# Fitting a helical minibinder to a bacterial phosphohydrolase

The surface this minibinder covers on its target, a bacterial metal-dependent phosphohydrolase, combines nonpolar side chains on helices, a long loop and a charged patch off to one side. The binder, 63 residues long, lays two helices across it. All structures and binding effects here are model predictions, and experiments might show something different.

Target sequence: MQIIEDIIGLFAERGDSLYGGELISQRDHALQAAMLAENENATPVLIVATLLHDIGHLVHDLPEDSSNRGVDDKHESLGEAYLESAFGIAVAAPVRLHVAAKRYLCAVEDGYLERLSEASQISLGLQGGPFTMEEINDFESLSHWMDAVRLRRWDDLAKVEGMVTPSVDHFKGYMETVLEMQQI

Starting binder: SMSPAERRRYLEDMLEGNQKVLAKLERKLREAIDAGDSKRRKRDIAQKIIIVADMIAKLKRAL

Predicted complex (target, then binder):
Amino acid sequence: MQIIEDIIGLFAERGDSLYGGELISQRDHALQAAMLAENENATPVLIVATLLHDIGHLVHDLPEDSSNRGVDDKHESLGEAYLESAFGIAVAAPVRLHVAAKRYLCAVEDGYLERLSEASQISLGLQGGPFTMEEINDFESLSHWMDAVRLRRWDDLAKVEGMVTPSVDHFKGYMETVLEMQQI
Amino acid sequence: SMSPAERRRYLEDMLEGNQKVLAKLERKLREAIDAGDSKRRKRDIAQKIIIVADMIAKLKRAL
């Protein structure tokens, strides 16, 4: 369970940095997303993936991890590597895919692109824009693609200044459950 | 896992806290309308109201 204590410590030590130009912390963003997942009765695996989906931002700011090599949109890949080592592919894959899920939703859901923030619309263009039909089909063939879409929706919603959430400790039991699944 | 009593207290705490957040957001929207703020600003506040109101509804159903 040392990994869980390390994660709790990481949020306590590094979680106060601002999230994406919003008036909320990285910790607040993560907790809001995880609470939304819990309220929709997501599995422990998906709740953990949602709680930890931006952990790459916190790991990136560590001295050893602050190399700046994965500058722009590498946070998802860095987070995926950390999470796969600790919690396995079912947690890591939705995190890796949730940026692609933005491009997917832009292509398949009317109005989604227009609801994105101006910053997210700009980054969407840099990421390649809404998916083409071929990209939609490819994405829908991936394992865990539906979990990535669900995570993306919670990620989009988790930017409410002042929303009351549980603490990181509230989610400890989910992380314990997922670690126990890895041992079976 | 939480006991039934712990779960109820958790839900009640989340409900009470977020009801106050909802009221603050509703006040912010009224102020933005009265000030003639941009359509984008008003839309952003309204989206947050919808998120919190939906959360409150889910918390009430879980109690």

Each variant is built on, and compared with, the best design so far, called the template.

## Along the binder's second helix

The first variant puts valine in place of the binder's Lys58 and is predicted to be beneficial. The lysine forms a salt bridge with target Glu40, whereas the valine rests against target Asn39. Contacts shift elsewhere too: binder Gln47 reaches target Leu157, and binder Met14 trades target Met35 for Pro166. An exposed salt bridge is often worth little, and a compact side chain may let the helices settle more comfortably. Val58 joins the template.

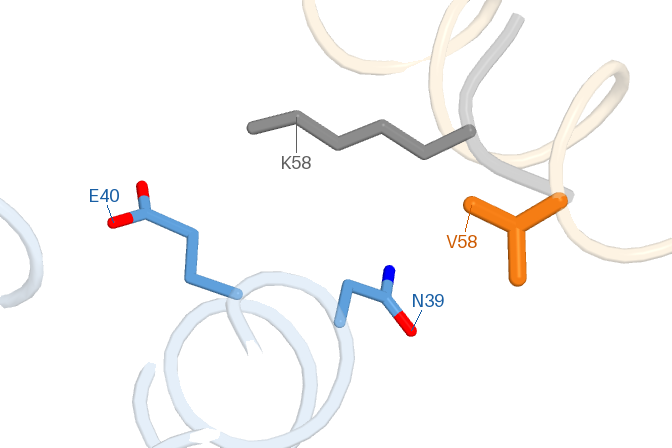
Valine in place of binder Lys58 near target Asn39 and Glu40, with the old side chain gray, the new one orange and target residues blue. Throughout, dashed lines are the polar contacts of just the one model drawn; the text counts only contacts that most of the models share.

With lysine in place of binder Gln47, the design underperforms in silico by a wide margin. Glutamine lies against target Leu157, but lysine only grazes target Arg115, and binder Arg40 loses touch with target Ser117. A positive charge probably sits poorly between a leucine and an arginine. Gln47 stays.

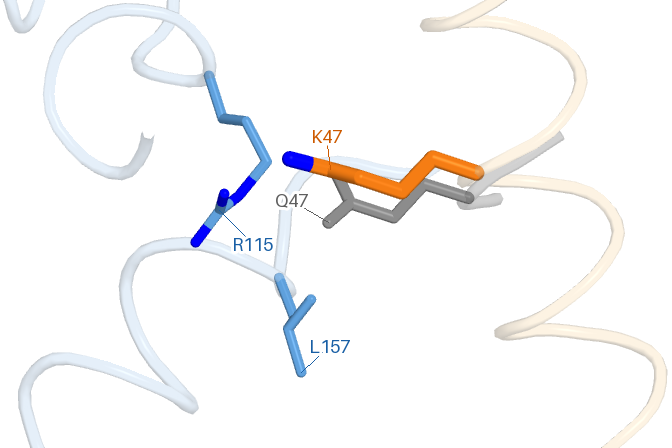
Lysine in place of binder Gln47, with target Arg115 and Leu157.

## The first helix and the long loop

Tyrosine in place of binder Arg7, together with arginine in place of Lys24, outperforms the template in silico. Neither position holds a steady contact with the target before or after, and the salt bridge from binder Lys28 to target Glu161 disappears. The contacts don't explain the gain, and neither mutation can take the credit alone. Both are carried forward.

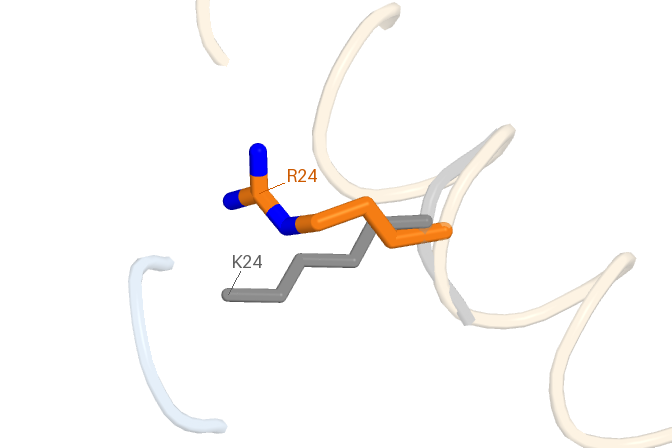
Arginine in place of binder Lys24, with no target residue close enough to be drawn.

Phenylalanine in place of binder Met14 is predicted to be strongly deleterious. Methionine nestles against Val164, Thr165 and Pro166 of the target's long loop, while the variant cannot be placed on the target with any confidence. A flexible chain can presumably follow the loop's contour where a rigid ring cannot. The template keeps Met14.

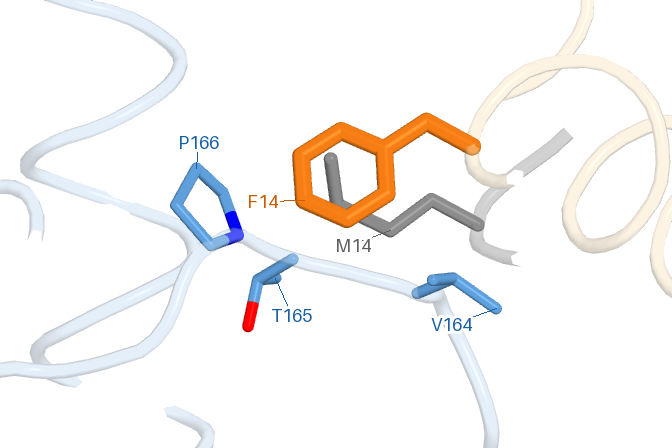
Phenylalanine in place of binder Met14, with target Val164, Thr165 and Pro166.

## The charged patch and the nonpolar center

Glutamine in place of binder Arg40 is predicted to be neutral. In the current template, the arginine hydrogen-bonds to the backbone of target Glu114 and Leu116, while the shorter glutamine just brushes Glu114. Those bonds seem to add little, perhaps because water serves the exposed backbone equally well. The template is unchanged.

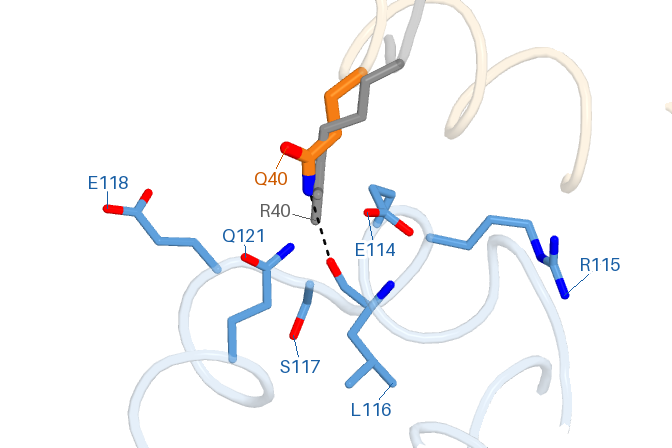
Glutamine in place of binder Arg40, beside target Glu114 through Glu118 and Gln121.

Next comes tryptophan in place of binder Met55, a mutation predicted to be beneficial. Methionine touches target Met35 and Met163. Tryptophan keeps both, extends to Asn39 and Pro166, and hydrogen-bonds to the backbone of Val164. Its broad ring appears to fill the space between the target's helix and loop, while the ring NH offers a partner to a backbone carbonyl. Trp55 enters the template.

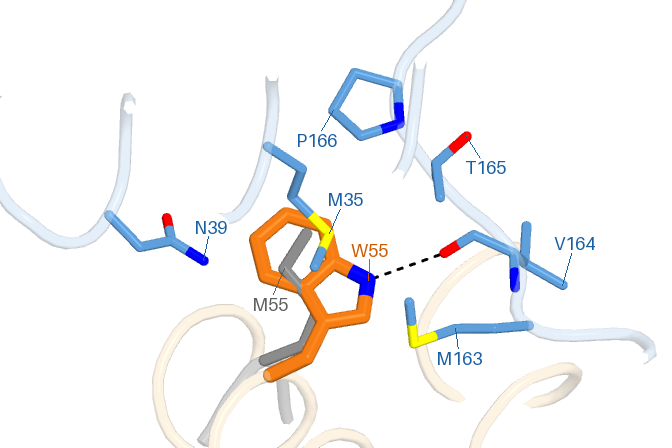
Tryptophan in place of binder Met55, among target Met35, Asn39 and Met163 through Pro166.

Leucine in place of binder Arg40 makes no appreciable difference in silico. The hydrogen bonds to the backbone of target Glu114 and Leu116 give way to simple contact with Glu114. Neither charge nor hydrogen bonding looks necessary here, though leucine offers no advantage and is not adopted.

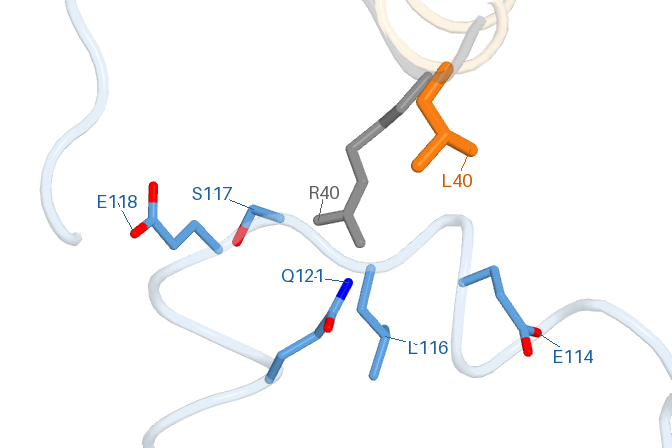
Leucine in place of binder Arg40, with target Glu114, Leu116, Ser117, Glu118 and Gln121.

The prediction is also neutral for glycine in place of binder Arg43. The arginine lies alongside target Arg115, and glycine, having no side chain, gives up that contact. Any benefit from two arginines touching may be offset by their like charges. Arg43 remains.

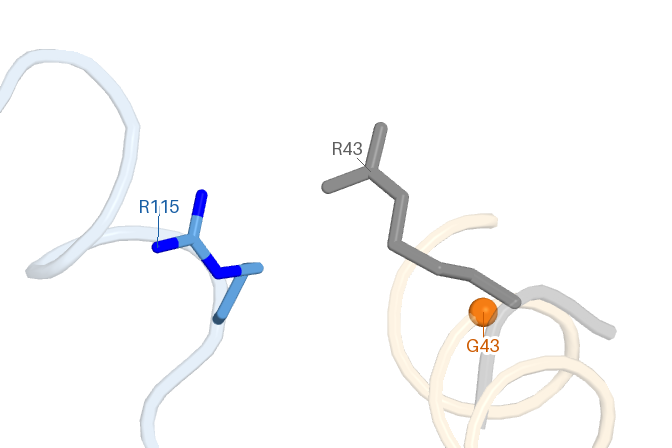
Glycine in place of binder Arg43, with target Arg115.

A variant with glutamate in place of binder Gly17 and tryptophan in place of Arg40 performs on a par with the template in silico. Glu17 turns a glancing contact with target Val164 into a fuller one. Trp40 replaces the arginine's hydrogen bonds with one to the backbone of target Arg115, and lies across Arg115, Leu116 and Ser117. Elsewhere, binder Lys48 gains a hydrogen bond to the backbone of target Lys159, while binder Met14 loses target Pro166. Covering more surface brings no net predicted gain, and neither mutation is kept.

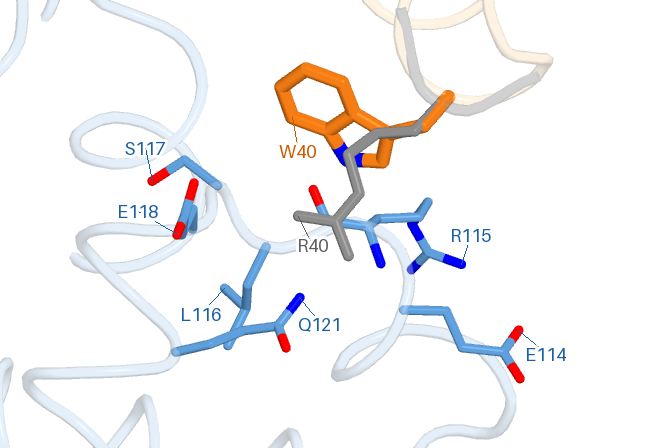
Tryptophan in place of binder Arg40, beside target Glu114 through Glu118 and Gln121.

Aspartate in place of binder Arg43, paired with threonine in place of Ile50, is predicted to be neutral. Aspartate could in principle attract target Arg115, but it forms no steady contact, possibly because it is too short. Position 50 stays clear of the target with either residue, and binder Arg40 loses its hydrogen bond to target Glu114. The template stands.

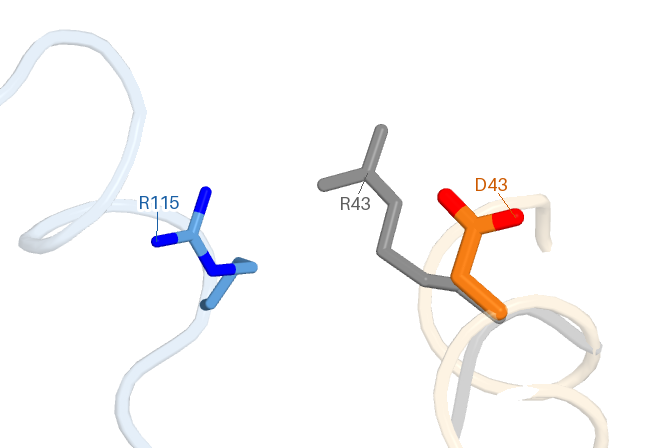
Aspartate in place of binder Arg43, with target Arg115.

## Across the long loop and its neighboring helices

Putting phenylalanine in place of both Ile51 and Trp55 gives a binder that underperforms in silico. Phe51 retains the isoleucine's contacts with target Leu157, Val160 and Met163, and adds Gln32 and Leu36. Phe55 still meets target Met35, Met163 and Pro166, but loses Asn39 and the hydrogen bond to Val164. That lost bond is a plausible cause, although crowding at position 51 could also contribute. Both mutations are dropped.

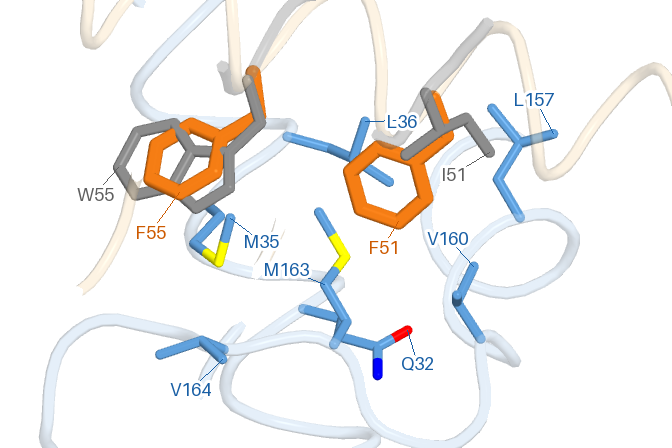
Phenylalanine in place of binder Ile51 and Trp55, with target Gln32, Met35, Leu36, Leu157, Val160, Met163 and Val164.

Isoleucine in place of binder Asn18, combined with phenylalanine in place of Ile51, is predicted to be severely deleterious. In the template, Asn18 touches target Val164 and hydrogen-bonds to its backbone, while Ile51 sits in the nonpolar patch around target Leu157. The variant has no reliable modelled position on the target. Isoleucine cannot make the asparagine's bond and the ring may be too bulky, but the two effects can't be separated. Neither mutation is retained.

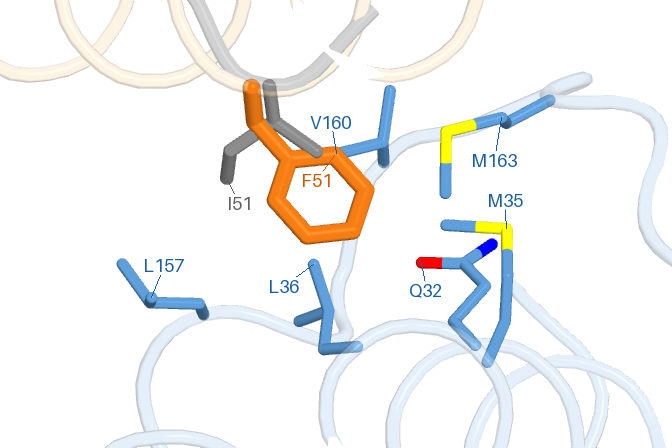
Phenylalanine in place of binder Ile51, with the variant laid onto the template's pose beside target Gln32, Met35, Leu36, Leu157, Val160 and Met163.

Methionine in place of binder Tyr10, along with lysine in place of Arg24, leaves predicted performance about where it was. In this template, Tyr10 hydrogen-bonds to the backbone of target Ser167, and Arg24 to that of Glu161. Met10 has no lasting contact, Lys24 only skims Glu161, and binder Arg43 parts from target Arg115. These bonds near the ends of the loop look dispensable, but the variant does not displace the template.

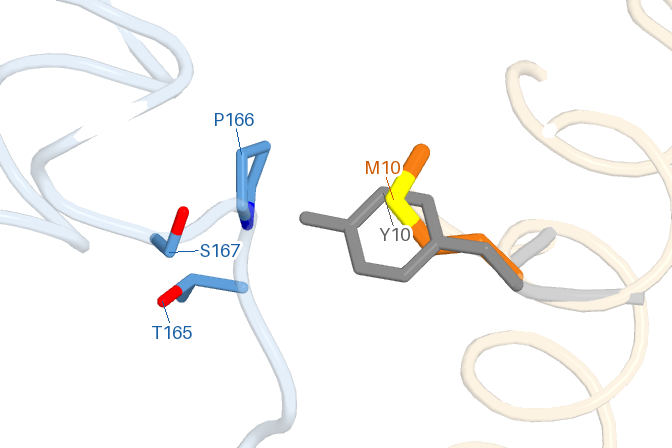
Methionine in place of binder Tyr10, with target Thr165, Pro166 and Ser167.

Lysine in place of binder Asn18, on its own, underperforms badly in silico. The hydrogen bond and side-chain contact with target Val164 vanish, the lysine finds no steady partner, and the binder adopts a different pose. A short, neutral amide seems to hold the binder in register with the loop, which could also explain the result for the variant carrying Ile18. Asn18 is kept.

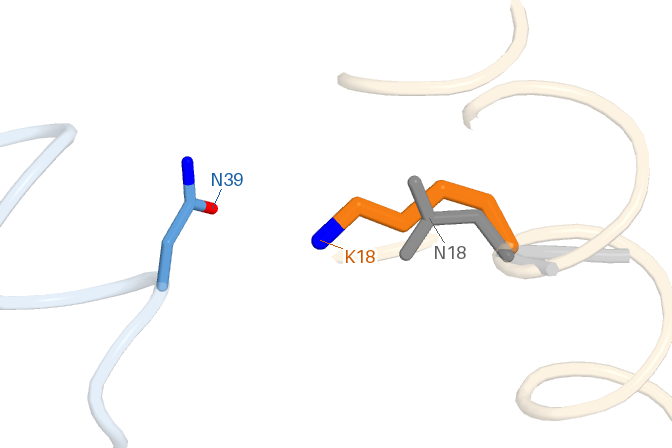
Lysine in place of binder Asn18, with the old binder laid onto the new pose near target Asn39.

Lysine in place of binder Arg24 with valine in place of Ile51 comes out neutral in the predictions. Lys24 gives up the hydrogen bond to target Glu161, while Val51 preserves the contacts with target Leu157, Val160 and Met163. A slightly smaller branched side chain apparently suffices in this nonpolar patch. The template stays as it is.

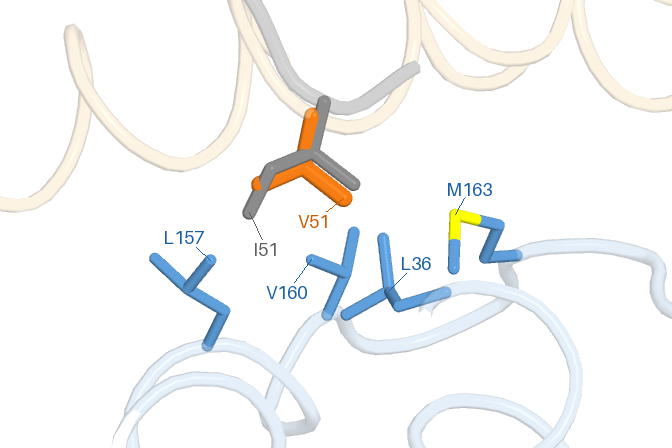
Valine in place of binder Ile51, with target Leu36, Leu157, Val160 and Met163.

## What this surface asks of a binder

The best design carries Tyr7, Arg24, Trp55 and Val58. It far outperforms the starting binder in silico, and its interface is modelled with confidence.

Final binder: SMSPAEYRRYLEDMLEGNQKVLARLERKLREAIDAGDSKRRKRDIAQKIIIVADWIAVLKRAL

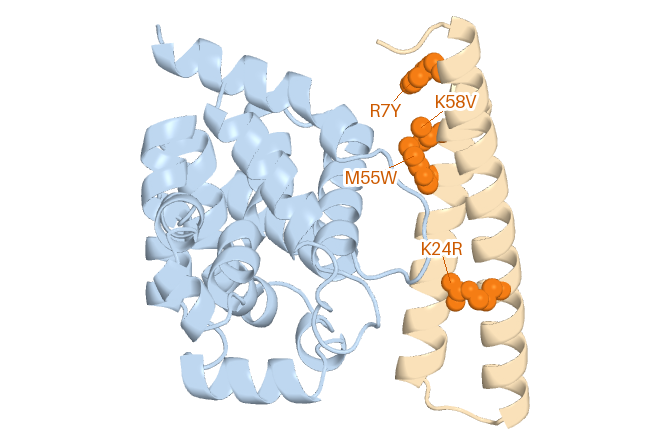
The final complex, with the target pale blue, the binder pale orange and side chains that differ from the start as orange spheres.

The predictions favor a binder that grips the target's long loop from both helices. On the first, that means flexible, nonpolar methionine at position 14 and asparagine at 18, bonded to the backbone of target Val164. On the second, it means tryptophan at 55, bridging target Met35 and the loop while bonding to that same valine. Around target Leu157, the predictions favor uncharged glutamine at binder position 47 and a branched aliphatic residue at 51. At 58, valine is preferred to a salt-bridging lysine.

Binder positions 40 and 43, facing the charged patch, tolerate very different side chains without predicted gain. The mutations to avoid are phenylalanine at 14 and lysine at 18 or 47. Isoleucine at 18 and phenylalanine at 51 or 55 are also suspect, though they appear only in combinations.